# A nanobody on a helix and a strand of phenylacetate-coenzyme A ligase

The surface we are looking at belongs to phenylacetate-coenzyme A ligase from a Clostridiales bacterium. Our nanobody covers a helical stretch, where hydrophobic and charged side chains sit together, and the edge of a neighboring strand.

Here is the target: MDKVKGRSDDMLKIRGVNVFPSQIESVIVGNDKIGGHYQLVVRREGFADTLEVKVELVDAKILESFQDIEKLKKDLQHNLETVLGIQCKITILEPKTLERFVGKAQRIVDLRSK

And here is the starting nanobody: QVQLVESGGGLVQAGDSLRLSCAASGLTDSILLMGWFRQAPGREREFVASIRWSTGTTYGTDSVKGRFAISRDNAKNTMYLQMNSLKPEDTAVYYCAALLLLRGVLDDTYWGQGTQVTVSS

Co-folded model of the target and the binder:
């Protein structure tokens, strides 16, 4: 059974670095403020590739604290850059905002053209 | 897009008061939170105070509790930081910041250019 439809690749090469979804997952599991759902978006912007990591908050109450949100962004940025070896853009979403595609889960959206 | 314009920084003596202003323009209807952060030389940027834009509910860090007060003027889309009993350790560049929430997505934090506050002893 094909568990993932619409996925372009399990491994991504971004600015010469191999990026695996499991590296992203390891950071997500280690942070108790974000849930297990994520999406990776890769774009070619000018002459450089960019990676966007979209994650969901586990609890909307986190949105009440500017300090907690900024700490979360900082912690995620540091931990992802450490594991991946490249900078990425982190997009934080309210709980249950990422689309849930039964049988069509799409973790990787690769928008680079050739 | 939100633009933030800070004003009110300067050089003051220990014990003095100073009021910072931050005028917001652009997509201001989507502002979830506004806040003040500060960065002293050689240190990381640290949180000072925030205000939930829709309700006016405020929060401030312990180190400034009782001395600084954050407030807003909804008619002017302007946030203020009233700083009383200033100490030399309050010397820093103070940044206005805004967090937007649009259709369930937190945008990147918007930052002002910063205003220098220097407290001499």
């Amino acid at each position: 059974m094909d568990k993932v439809k619409g996925r372009s690749d399990d491994m991504l090469k971004i600015r010469g670095v191999n990026v695996f979804p499991s590296q992203i997952e390891s950071v997500i599991v280690g942070n108790d403020k974000i849930g297990g759902h994520y999406q990776l978006v890769v774009r070619r912007e000018g002459f450089a590739d960019t990676l966007e990591v979209k994650v969901e908050l586990v609890d909307a109450k986190i949105l009440e604290s500017f300090q907690d949100i900024e700490k979360l962004k900082k912690d995620l940025q540091h931990n992802l850059e450490t594991v991946l070896g490249i900078q990425c853009k982190i997009t934080i979403l309210e709980p249950k905002t990422l689309e849930r595609f039964v049988g069509k889960a799409q973790r990787i959206v690769d928008l680079r053209s050739k | 897009q939100v633009q933030l314009v800070e004003s009110g920084g300067g050089l003051v003596q220990a014990g003095d008061s100073l009021r910072l202003s931050c005028a917001a323009s652009g997509l201001t209807d989507s502002i979830l939170l506004m806040g003040w952060f500060r960065q002293a030389p050689g240190r990381e940027r640290e949180f000072v105070a925030s205000i939930r834009w829709s309700t006016g509910t405020t929060y401030g860090t312990d180190s400034v509790k009782g001395r600084f007060a954050i407030s807003r003027d909804n008619a002017k889309n302007t946030m203020y930081l009233q700083m009383n009993s200033l100490k030399p350790e309050d010397t820093a560049v103070y940044y206005c910041a805004a967090l937007l929430l649009l259709r369930g997505v937190l945008d990147d934090t918007y930052w002002g250019q910063g205003t220098q506050v220097t407290v001499s002893s």

The structures and binding effects all come from model predictions, so experiments might tell a different story. Residues are numbered sequentially along each chain, without an antibody numbering scheme. Each mutant is made from, and compared with, the best design so far, which we call the parent sequence.

## The helical face and the tip of CDR3

We begin with R52H in CDR2 and T109P in CDR3, and predicted affinity increases. Arginine only grazes the target's L63 and E64, whereas histidine rests against E64. Proline gives up threonine's hydrogen bonds to target E70 and K73 but still lies against E70, and the binder's D108 gains a salt bridge to K73. Proline may stiffen the loop in a useful shape, though we cannot separate the edits. Both go forward.

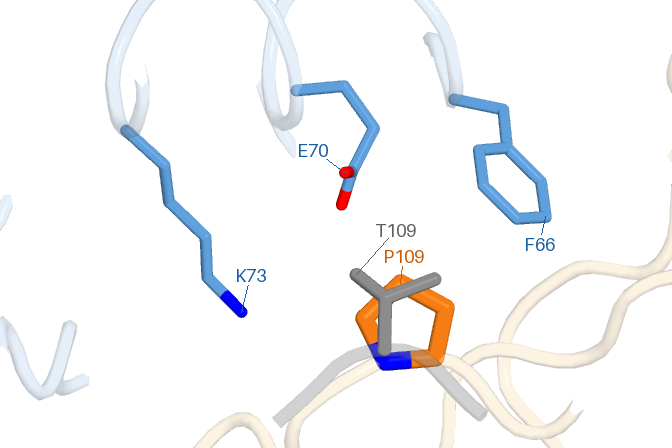
T109P is shown with the old side chain in gray, the new one in orange, and target F66, E70 and K73 in blue. Each close-up shows one of several predicted models, with close polar atoms joined by dashes; some don't hold up in repeat predictions, and the text doesn't count them.

With A97I and G104H, both in CDR3, predicted affinity decreases sharply. In the parent sequence, A97 touches the target's F66, and G104 makes a backbone-to-backbone hydrogen bond with target E94. The mutant cannot be placed reliably on the target, so there are no new contacts to explain the loss.

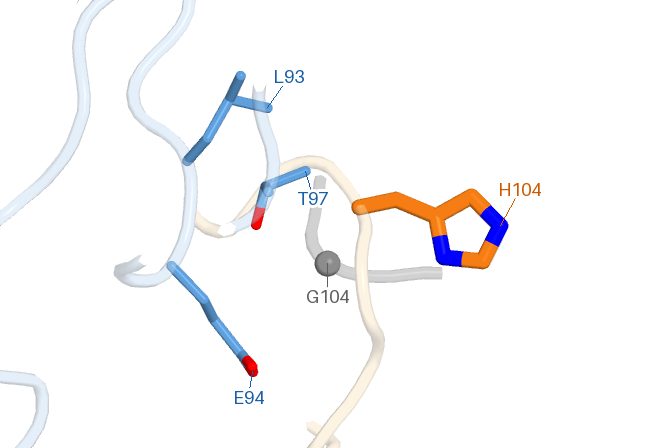
G104H appears beside target L93, E94 and T97.

Pairing L101G with G104S gives a far poorer predicted binder. Both positions lose their hold on target E94, the nanobody shifts, and its L32, L33 and F47 lose contacts along the helical stretch. The tip of CDR3 may therefore help position the whole binder.

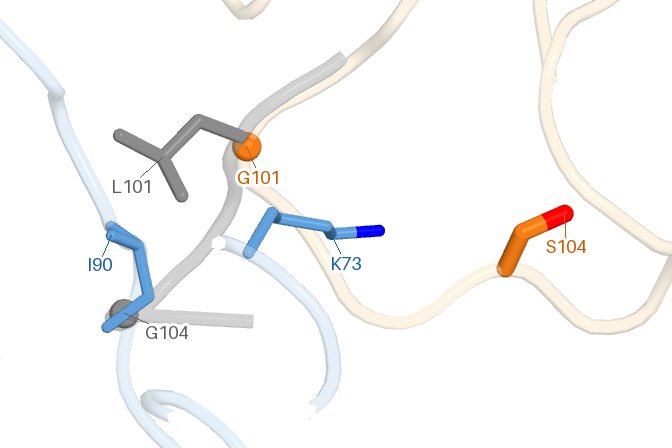
G104S and L101G are shown with target K73 and I90, the old binder overlaid on the new pose.

The combination L101F, R103P and G104D is predicted to be severely damaging. The binder's R103 only brushes target T97 in the parent sequence, and the mutant has no dependable placement. Adding proline while removing glycine could distort the turn, and aspartate could repel the target's E94, but these are inferences.

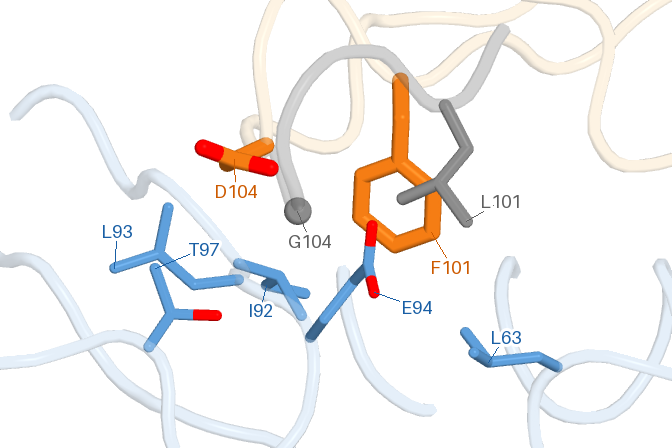
G104D and L101F are drawn with target L63, I92, L93, E94 and T97.

## Around the target's F66 and L63

Now take M34S, S50A and A97M: predicted affinity decreases steeply. All three original side chains lie by target F66, although M34 hardly reaches it. A50 keeps its contact with the ring, but M97 makes no lasting contact, nor does S34. The binder's F37 also loses F66 while its F47 and Y59 pick it up, suggesting a less suitable arrangement around the ring.

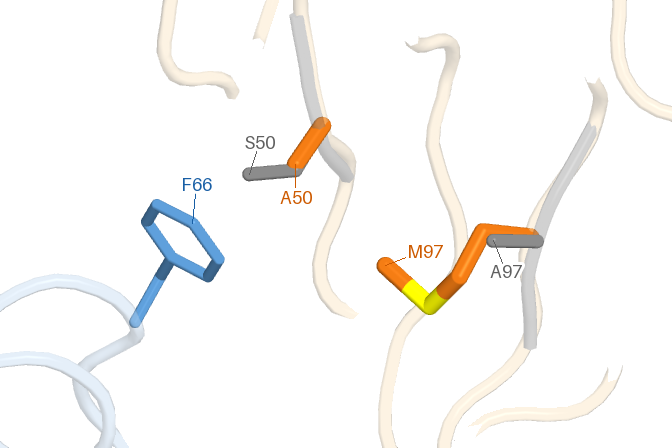
S50A and A97M appear with target F66, the old binder overlaid on the new pose.

L33N in CDR1, together with L106V in CDR3, is predicted to be advantageous. Leucine 33 leans on target E64 and F66; asparagine keeps F66 and adds a hydrogen bond to the backbone of target L63. The shorter V106 gives up target L63 and I69, yet retains both packing and backbone pairing with I92. The binder's Y59 also reaches target S65. The new hydrogen bond is a plausible source of the gain, and both edits join the parent sequence.

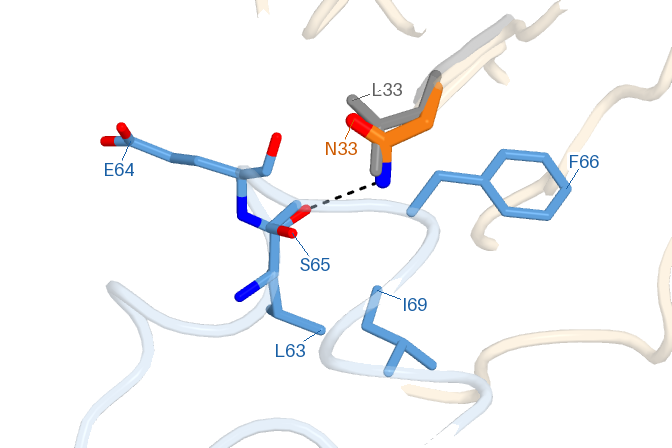
L33N is shown among target L63, E64, S65, F66 and I69.

The mutant carrying N33V, H52S and V106P is a much poorer predicted binder. It finds no convincing position, so we reason from the old contacts. Valine's side chain cannot hydrogen-bond to target L63, serine offers less surface to target E64, and proline lacks the amide hydrogen used in backbone pairing, which could disrupt the link to target I92.

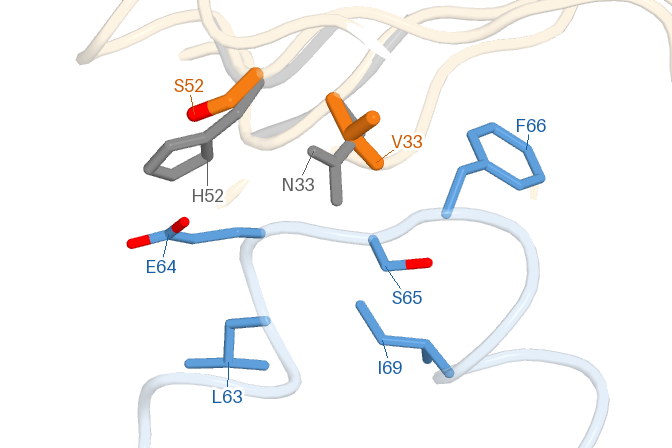
N33V and H52S are drawn with target L63, E64, S65, F66 and I69, the mutant overlaid on the earlier pose.

When L32F accompanies N33V, predicted affinity decreases greatly. V33 touches target L63 and F66 without the hydrogen bond, and position 32 moves from target L63 to L57, I62 and E94. The whole binder shifts, taking its H52 and Y59 off target E64. Extra hydrophobic surface seems a poor substitute for a directional polar contact here.

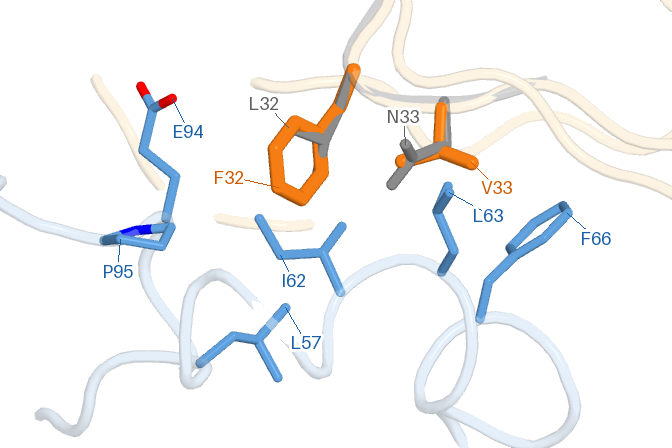
N33V and L32F appear with target L57, I62, L63, F66, E94 and P95, the old binder overlaid on the new pose.

## The charged rim and the patch beside it

H52R with D107L is predicted to be tolerated, with essentially no change. The restored arginine lies against target E64, as histidine does, and adds a salt bridge. Position 107 goes from skimming target K73 to making no regular contact. A salt bridge at the rim may gain little because water competes for both charges. We keep the parent sequence.

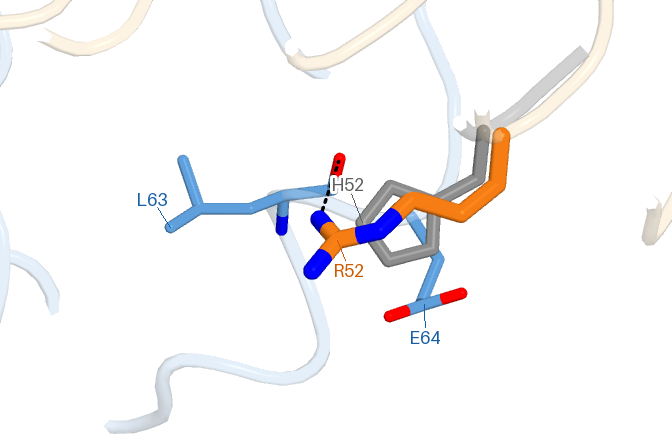
H52R is shown next to target L63 and E64.

Together, L32Y, R103H and D108T make a far poorer predicted binder. Tyrosine keeps leucine's contact with target L63, and histidine loses only a faint touch on target T97. Threonine, however, replaces aspartate's salt bridges to target K73 and K89 with a hydrogen bond to K73. The lost charge pairing could contribute, but so could the bulkier ring or an altered loop.

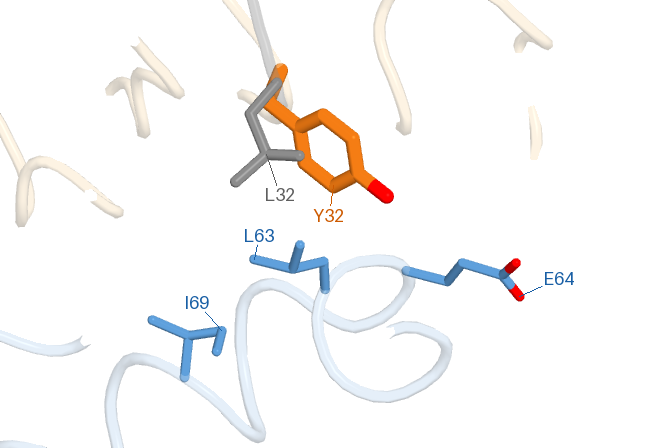
L32Y is drawn with target L63, E64 and I69.

L99T and P109I, both in CDR3, are predicted to be highly damaging. Leucine 99 spans the target's F66 and I69, while the smaller, more polar threonine reaches only F66. Isoleucine touches target F66 and E70, just as proline does in the current parent sequence. The cost may lie in thinner hydrophobic cover, in losing proline's rigidity, or in both.

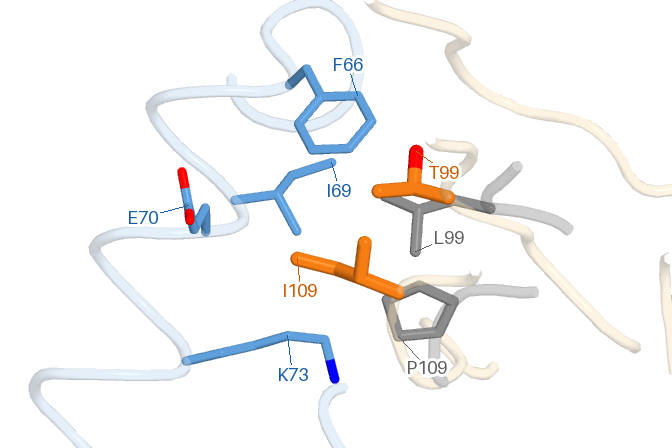
P109I and L99T appear with target F66, I69, E70 and K73.

For N33I with V106S, predicted affinity decreases by a wide margin, and no trustworthy complex emerges. Isoleucine cannot reproduce asparagine's hydrogen bond to target L63. Serine could in principle still pair its backbone with target I92, but offers that residue little hydrophobic surface. Either loss might unsettle the interface.

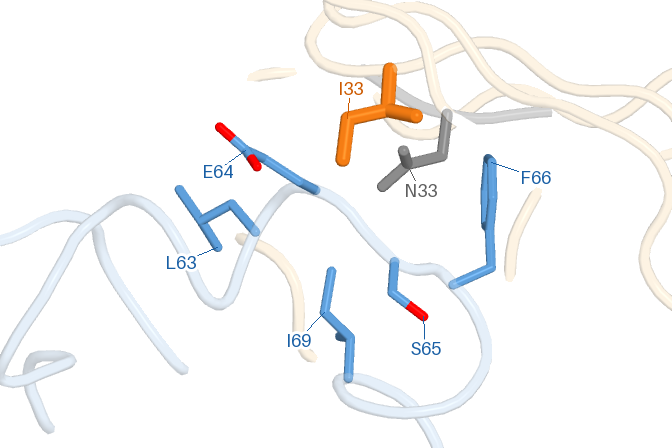
N33I is shown with target L63, E64, S65, F66 and I69.

The mutant with L32F, L99M and D108H is a poorer predicted binder. F32 keeps target L63 and adds I69, M99 keeps target F66 and I69 and adds E70, and the binder's N33 gains a hydrogen bond to the backbone of target E64. Meanwhile H108 loses the salt bridges and scarcely meets target K73. The added contacts apparently do not make up for what these edits disturb.

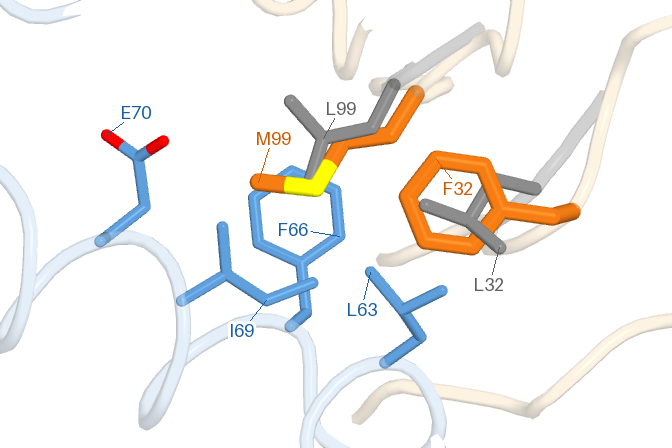
L99M and L32F are drawn beside target L63, F66, I69 and E70.

## The strand edge

L101V plus G104W is predicted to be strongly damaging. Valine only just reaches target E94, where leucine sits firmly. Tryptophan preserves the backbone hydrogen bond to E94 and adds packing against it and target T97, so that bond alone is evidently not enough. The turn may need glycine's flexibility or leucine's reach; the contacts do not settle which.

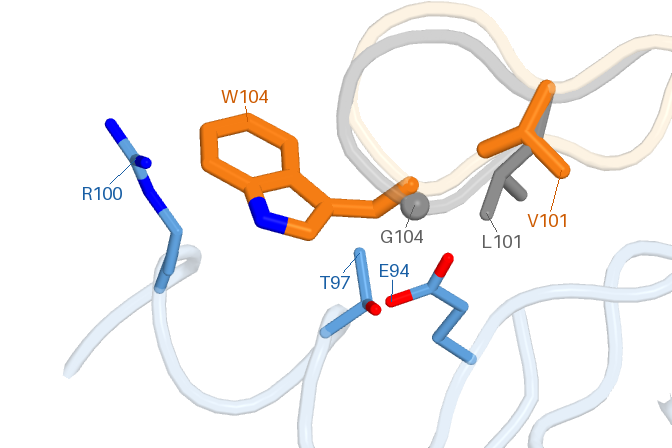
G104W and L101V appear with target E94, T97 and R100.

With V105T, D107L and D108G, predicted affinity increases. Threonine, similar to valine in shape, stays against target L93, and L107 drops aspartate's marginal contact with target K73. G108 gives up the salt bridges to target K73 and K89, hydrogen-bonding to K73 through its backbone instead. Those bridges are thus dispensable in this setting, perhaps because glycine lets the loop present its backbone to the lysine. All three edits are carried forward.

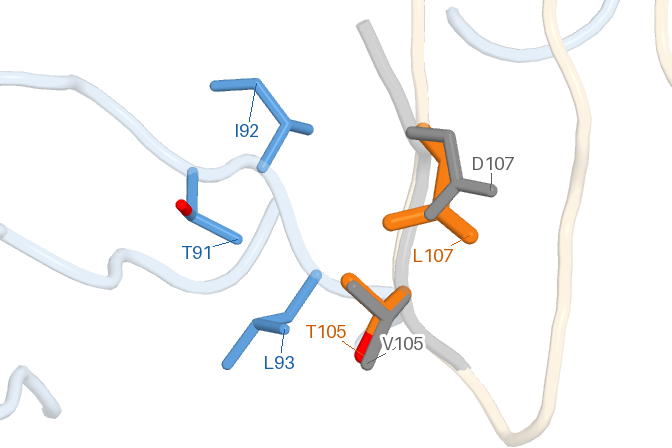
V105T and D107L are shown with target T91, I92 and L93.

## The pocket for the target's F66

N33H and A97W leave predicted affinity about unchanged. Histidine preserves the hydrogen bond to the backbone of target L63 and touches E64 and S65 as well as F66. Tryptophan, like alanine, meets target F66, while the binder's F47 moves from target Q67 to F66 and its Y59 takes over Q67. The pocket appears able to rearrange around a large ring, with no net benefit, so the parent sequence stands.

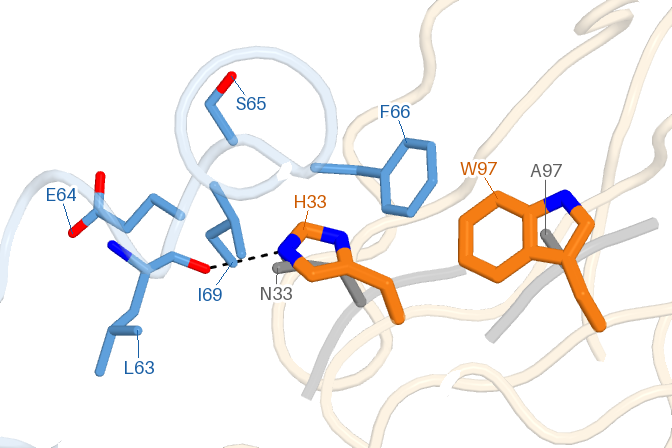
N33H and A97W are drawn with target L63, E64, S65, F66 and I69.

## What this surface wants

The best design overall carries L33N, R52H, V105T, L106V, D107L, D108G and T109P. It is a far better predicted binder than the start, with a confidently modelled interface.

Its sequence is: QVQLVESGGGLVQAGDSLRLSCAASGLTDSILNMGWFRQAPGREREFVASIHWSTGTTYGTDSVKGRFAISRDNAKNTMYLQMNSLKPEDTAVYYCAALLLLRGTVLGPYWGQGTQVTVSS

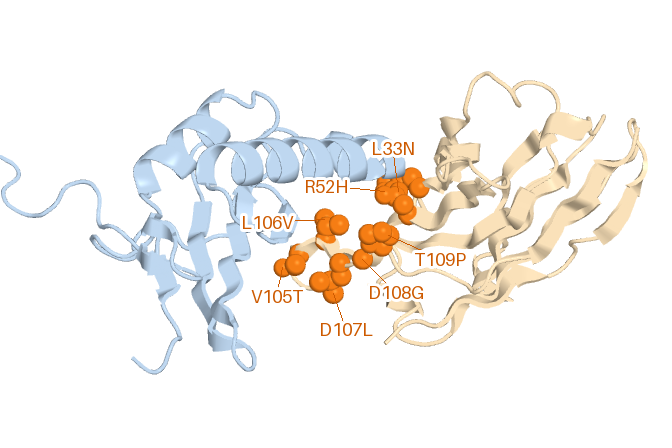
The whole final complex shows the target in pale blue, the binder in pale orange, and side chains that differ from the start as orange spheres.

On the helical face, the predictions favor enclosing target F66 with the binder's F37, S50, A97, L99 and P109, with leucine also covering target I69. They favor leucine at binder position 32, and at 33 a side chain that can hydrogen-bond to the backbone of target L63, such as asparagine or histidine. At binder position 52, histidine or arginine can serve against target E64.

Along the strand, they favor backbone pairing from the binder's G104 and V106 to target E94 and I92, supported by leucine at 101 and threonine or valine at 105. Target K73 can be met by the backbone of a glycine at binder position 108, without an acidic side chain.

The binder edits to avoid are replacing G104, putting proline or serine at 106, valine or isoleucine at 33, an aromatic ring at 32, or a small polar residue at 99. Each comes with other edits, so these cautions are inferences. Overall, the predictions favor a snug, largely hydrophobic seat for the target's phenylalanine, flanked by hydrogen bonds to the target's backbone.